# Nanobody substitutions against an IS200/IS605 family transposase

The target is an IS200/IS605 family transposase.

Target sequence: MEYEHKNHSKFLLMYHVIFVCKYRKKILEPLNAELKQTIHDIEKESDFEILEMETDKDHIHMLIKSEPKVSVVSIVRKLKQETTNRLWKSQGNYLKRYYWGEKTLWSDGYFASTIGNVSKEIAEAYIRNQG

Starting nanobody, numbered sequentially along the chain: QVQLQESGGGLVQAGGSLRLSCAASGTDISSSVSGWYRQAPGKERELVASIFTRGSTYYADSVKGRFTISRDNAKNTVYLQMNSLKPEDTAVYYCAVIPIPGGEDGAIGEYWGQGTQVTVSS

Here is the predicted structure of the unmutated complex.
């Protein structure tokens, strides 16, 4: 991994980031390969790196690395928006069986925690009330 | 409540091996992401290895090929097998677990053990 020099220091953050499917629909198994490829395609256009990821029936867990200037909120927003847009274009007939009436994929919240010297302050948007 | 208890640390000579264990209660590790972290004196805590709910793994470059993370779901325990230990592996090692939000056990957040010291002498 190469570091970007900013005169006097390099610093990278890593995050555990979890998205859960809207309404807890268990829809990801048939989409697994395409979702992962889509995320890799997004990564190529982005200022963060996906170190590892794994889907299960109703969620995806990602290990993400970035510089501190890239907020976790912006990473999450980009990943949610782009995966939703691209999967609806390619898999809309499948997705509308579960989300007819709206083009959605992920619940509104997410889980994220930082790794490294950043304190255990976690900017969590916990999805306690997503139906 | 979620509780994590690490064990297996200690003093070992360079080239030796240790196996760390992390016994969990209050959450089901089969539906959680588990990991091992370490912090050496004067350094930042770093992720050493993770194992995801379906078995995918991540390893830091400094330990690839030498360390192996695993779990035994029946014992609700996560392991770190550390082979070919080097003095630079000396650190306090912490187990951490992140339950998937909305899981059956109701656990929420990121949970940490108290740490176990690993000291590798040259």
């Amino acid at each position: 991994m190469e570091y970007e020099h900013k005169n006097h220091s390099k610093f990278l953050l890593m995050y555990h980031v979890i998205f859960v499917c809207k309404y807890r629909k268990k829809i990801l198994e048939p989409l697994n390969a395409e979702l992962k490829q889509t995320i890799h395609d997004i990564e190529k256009e982005s200022d963060f790196e996906i170190l590892e990821m794994e889907t299960d029936k109703d969620h995806i867990h990602m290990l993400i690395k970035s510089e501190p200037k890239v907020s976790v909120v912006s990473i999450v927003r980009k990943l949610k928006q782009e995966t939703t847009n691209r999967l609806w274009k390619s898999q809309g007939n499948y997705l509308k069986r579960y989300y007819w009436g709206e083009k959605t994929l992920w619940s509104d919240g997410y889980f994220a925690s930082t790794i490294g010297n950043v304190s255990k302050e976690i900017a969590e948007a916990y999805i306690r009330n997503q139906g | 409540q979620v509780q994590l208890q690490e064990s297996g640390g200690g003093l070992v000579q360079a080239g030796g091996s240790l196996r760390l264990s992390c016994a969990a209660s209050g959450t089901d590790i089969s539906s959680s992401v588990s990991g091992w972290y370490r912090q050496a004196p004067g350094k930042e805590r770093e992720l050493v290895a993770s194992i995801f709910t379906r078995g995918s793994t991540y390893y830091a470059d400094s330990v690839k090929g030498r360390f192996t993370i695993s779990r035994d779901n029946a014992k609700n325990t996560v392991y770190l097998q550390m082979n070919s230990l080097k003095p630079e592996d000396t650190a306090v090692y912490y187990c951490a677990v992140i339950p998937i939000p909305g899981g059956e056990d109701g656990a929420i957040g990121e949970y940490w053990g108290q740490g176990t010291q690993v000291t590798v002498s040259s």

All structures and changes in binding described here are computed predictions, not measurements.

## Variant 1

Problem. Is predicted binding weaker or stronger with F52→T in the binder's CDR2?

Solution. Much weaker. The F52 ring lies against the target's E52, M53, E54 and H61, all on β-strands. With threonine, no reliable bound arrangement emerges, probably because so small a side chain cannot cover that surface. The starting design remains the baseline.

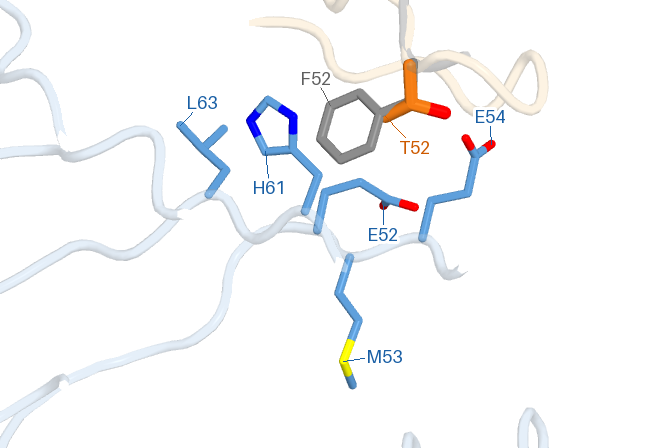
F52→T is laid onto the earlier design's pose beside target E52, M53, E54 and H61, with the old side chain gray, the new one orange and target residues blue. Dashes in these pictures mark polar contacts in a single prediction; the description keeps to bonds found in a majority of the models.

## Variant 2

Problem. With R54→S in CDR2, is the variant predicted to be a poorer binder than the baseline?

Solution. Yes, far poorer. Binder R54 makes a backbone hydrogen bond to target E54 and rests against E54 and D56. Serine gives up the length and positive charge that suit these acidic residues, which may explain why the variant has no dependable placement on the target. R54 stays.

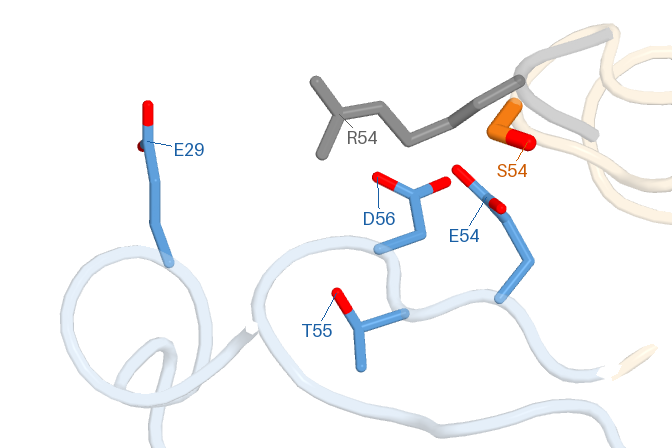
R54→S is shown with target E29, E54 and D56.

## Variant 3

Problem. Would F52→N in CDR2 make a better or a worse binder in the prediction?

Solution. A much worse one. Asparagine offers hydrogen bonding in place of the ring's packing on target E52, M53, E54 and H61, but the modelled complex becomes uncertain, as with threonine. The site appears to need a broad nonpolar surface, and F52 is kept.

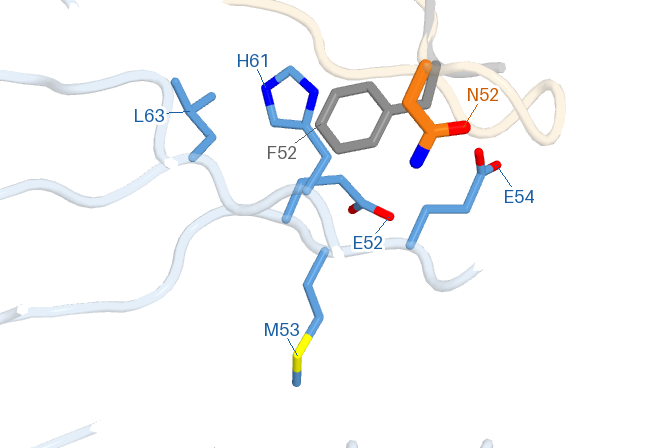
F52→N is laid onto the earlier design's pose near target E52, M53, E54 and H61.

## Variant 4

Problem. Does S50→R in CDR2 cost any predicted binding?

Solution. Yes, a great deal. Binder S50 only grazes target H16, yet arginine leaves no convincing docked structure. A lightly contacting residue may still have little room around it, and a long, charged side chain could crowd the interface. The baseline is unchanged.

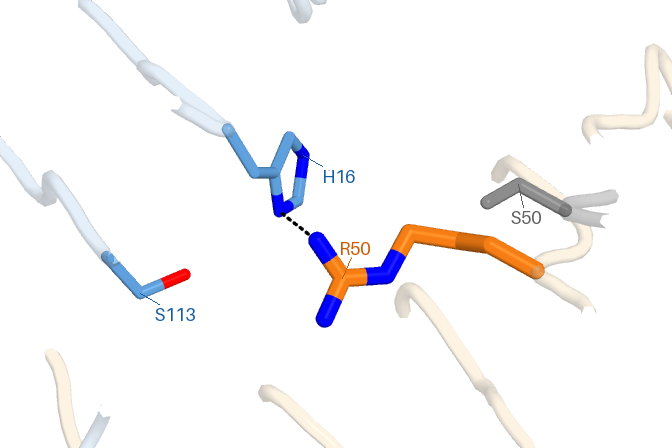
S50→R is shown with target H16 and S113.

## Variant 5

Problem. If S56→N were adopted in CDR2, would it be worth keeping for binding?

Solution. Not especially; predicted binding barely changes. Binder S56 lies against target E54 and hydrogen-bonds to it through side chain and backbone. Asparagine keeps the backbone bond but turns its side chain to target E52 and the backbone of M53, hydrogen-bonding to each. The exchange seems roughly even, and serine stays.

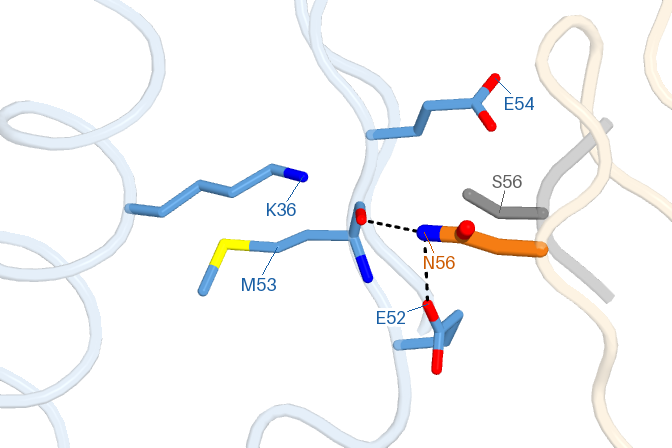
S56→N is shown with target E52, M53 and E54.

## Variant 6

Problem. True or false: E110→D in CDR3 would cost the binder some predicted binding.

Solution. False; it holds about level. Binder E110 hydrogen-bonds to target S113, and the shorter aspartate does the same while also nestling against that serine. Either carboxylate apparently serves, so the baseline keeps E110.

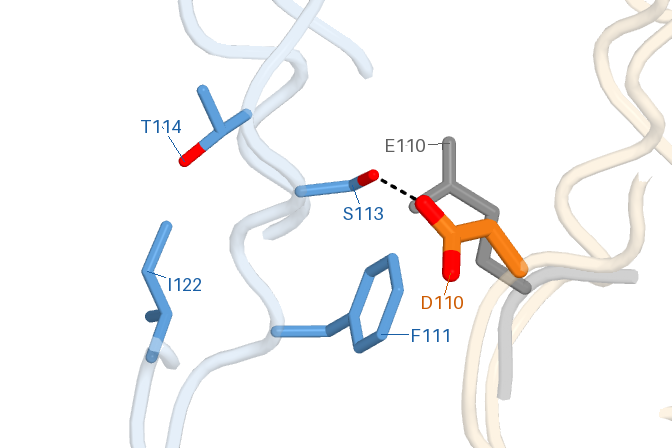
E110→D is shown with target F111, S113 and T114.

## Variant 7

Problem. Is the binder with S56→T in CDR2 expected to bind more weakly or more strongly?

Solution. More strongly. Threonine preserves serine's hydrogen bonds and packing with target E54 and adds packing against target E52. Asparagine also reaches E52, but gives up the side-chain bond to E54. Threonine's advantage is probably that it adds a methyl group while keeping the hydroxyl. This variant becomes the baseline.

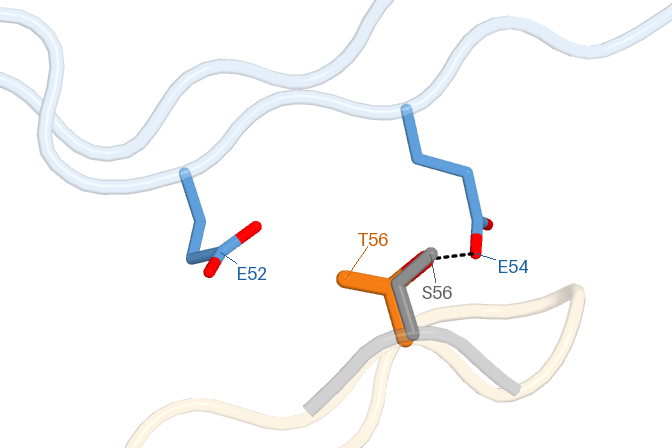
S56→T is shown with target E52 and E54.

## Variant 8

Problem. Is the variant with G106→A in CDR3 a poorer predicted binder than the baseline?

Solution. No, it is a better one. Neither glycine nor alanine makes lasting contact with the target here, although binder E104 now settles against target R24. Alanine may restrict the loop to a useful shape, but its own contacts do not explain the gain. A106 joins T56 in the baseline.

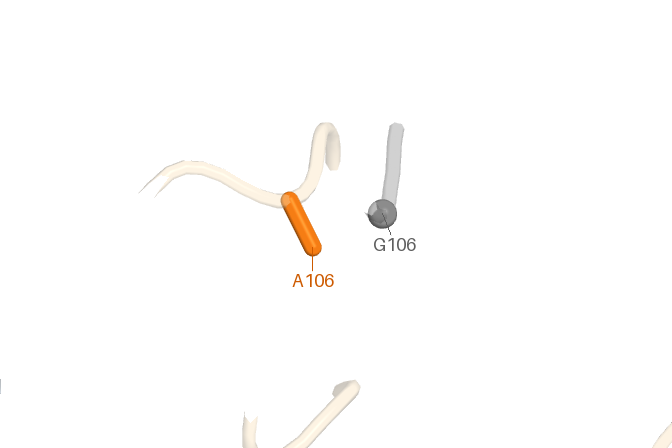
G106→A is shown, with no target residue close enough to be drawn.

## Variant 9

Problem. Does R54→H in CDR2 turn the baseline into a better or a worse binder, as modelled?

Solution. A worse one. In the current baseline, R54 forms salt bridges with target E29 and D56. Histidine keeps the backbone bond to target E54 and the packing on E54 and D56, and hydrogen-bonds to D56, but the salt bridges disappear. Other contacts shift too, with binder E104 moving from target R24 to K22 and S107.

Shorter and usually neutral, histidine seems to replace arginine only in part, while serine offers less still. R54 is retained.

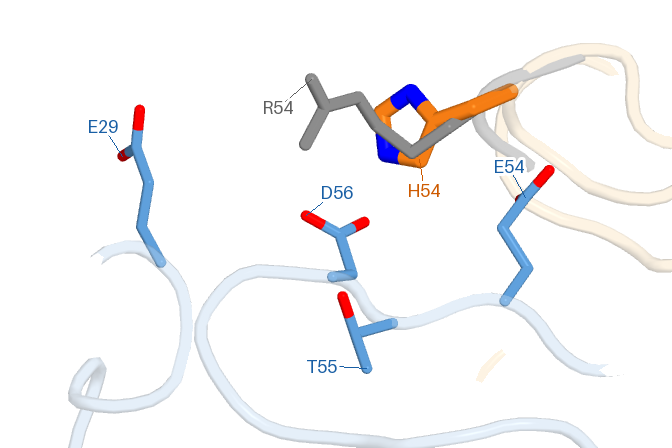
R54→H is shown with target E29, E54 and D56.

## Variant 10

Problem. Is I108→T in CDR3 expected to cost anything in binding?

Solution. No, predicted binding improves. Binder I108 touches target I18 and F111, whereas threonine touches only F111. Binder P101 now packs against target I18 and V20, and E104 gains a backbone hydrogen bond to target S107. Binder I100 loses its contact with I18, and T53 its bond to target D56.

The smaller side chain may let the loop seat better on this hydrophobic patch. T108 is carried forward with T56 and A106.

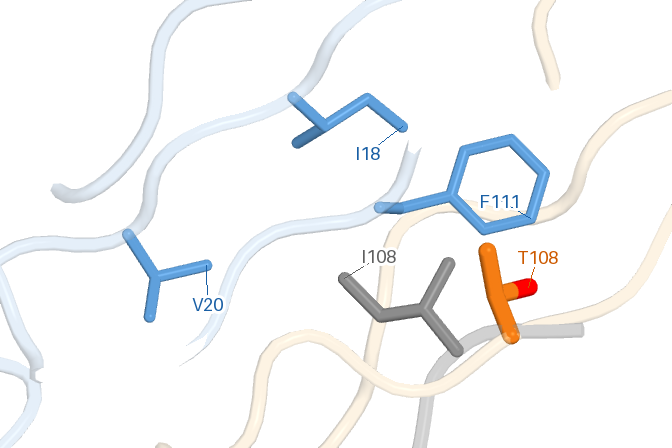
I108→T is shown with target I18, V20 and F111.

## Variant 11

Problem. Would G103→R in CDR3 be worth keeping for binding purposes?

Solution. No, predicted binding declines sharply. The backbone of binder G103 hydrogen-bonds to target R24, which the new arginine only brushes. Binder P101 comes away from target I18 and V20, and T56 from target E52, though I100 regains I18. Added bulk, lost glycine flexibility and repulsion from R24 could all contribute. The baseline stands.

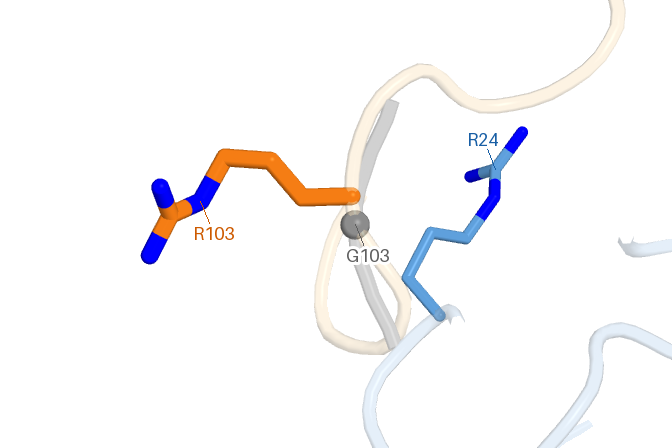
G103→R is shown with target R24.

## Variant 12

Problem. True or false: T53→N in CDR2 would cost the binder some of its predicted binding.

Solution. True, and the loss is large. Binder T53 holds target E54 through backbone and side-chain hydrogen bonds. Asparagine gives these up and bonds to target D56 instead. In CDR3, P101 and A106 lose contact with target V20, and E104 with target R24. The grip on E54 thus appears to help position the whole binder, and T53 stays.

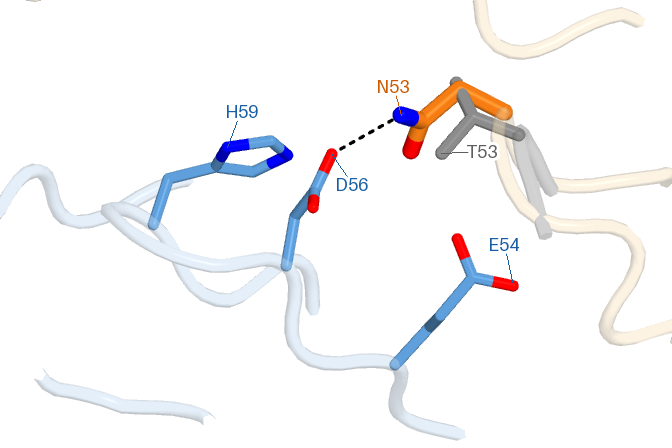
T53→N is shown with target E54, D56 and H59.

## Variant 13

Problem. With Y58→F in CDR2, is computed binding weaker or stronger?

Solution. Weaker. Binder Y58 lies against target L51, E52 and L63. Phenylalanine keeps the leucine contacts but loses E52, and binder E104 slips off target R24. The hydroxyl may extend the ring's reach to the polar edge of this patch, although no hydrogen bond is evident. Tyrosine is kept.

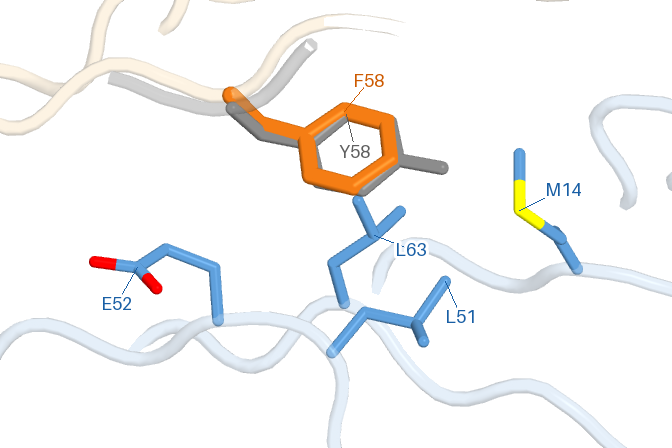
Y58→F is shown with target L51, E52 and L63.

## Variant 14

Problem. Is the variant with G109→S in CDR3 predicted to bind more poorly than the baseline?

Solution. No, it is about equivalent. Glycine and serine each make only glancing contact with target F111. A small side chain seems to fit without adding anything useful, so the baseline is unchanged.

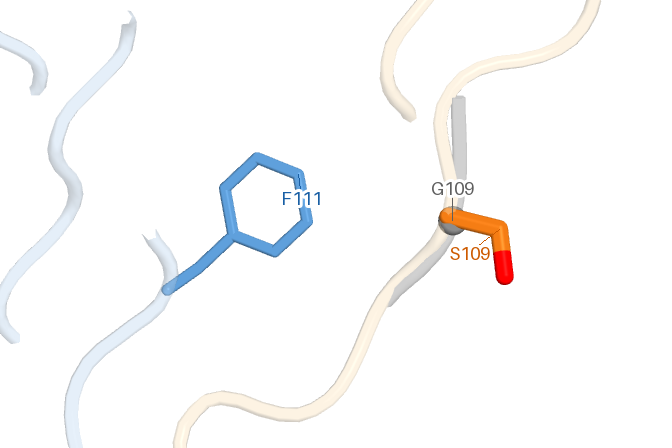
G109→S is shown with target F111.

## Variant 15

Problem. On the baseline carrying T56, A106 and T108, does F52→T in CDR2 give a better or a worse predicted binder?

Solution. A far worse one. Without the ring against target E52, M53, E54 and H61, the binder again lacks a reliable position. The gains elsewhere apparently cannot compensate, and F52 remains.

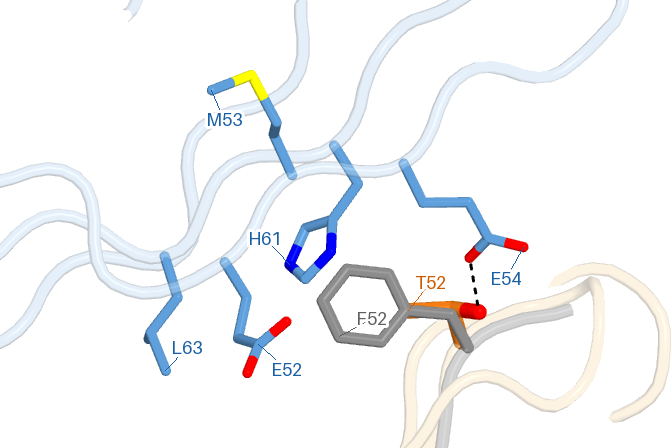
F52→T is shown with target E52, M53, E54 and H61.

## The resulting design

The best design combines S56→T, G106→A and I108→T. It is predicted to bind far better than the starting nanobody, with a confidently modelled interface.

Final sequence: QVQLQESGGGLVQAGGSLRLSCAASGTDISSSVSGWYRQAPGKERELVASIFTRGTTYYADSVKGRFTISRDNAKNTVYLQMNSLKPEDTAVYYCAVIPIPGGEDAATGEYWGQGTQVTVSS

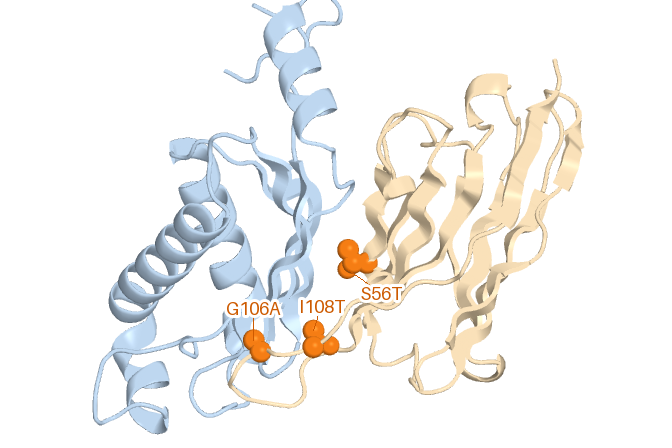
The whole final complex is shown with the target pale blue, the binder pale orange and the side chains that differ from the start as orange spheres.

## What this target wants from a binder

The predictions favor a CDR2 fitted closely to the target's acidic strand around E52, E54 and D56. In the binder, that means an aromatic ring at 52, threonines at 53 and 56 hydrogen-bonding to target E54, a long, positive arginine at 54, and tyrosine at 58 against target L51, E52 and L63.

In CDR3, they favor glycine at 103 beside target R24, alanine at 106 and threonine at 108, with P101 resting on target I18 and V20. Position 109 accepts glycine or serine, and 110 either acidic residue. Binder framework residues Y37 and L47 also contact target I115, but are untested.

The predictions argue against small polar residues at binder position 52, asparagine at 53, serine or histidine at 54, removing the hydroxyl at 58, and placing arginine at 50 or 103.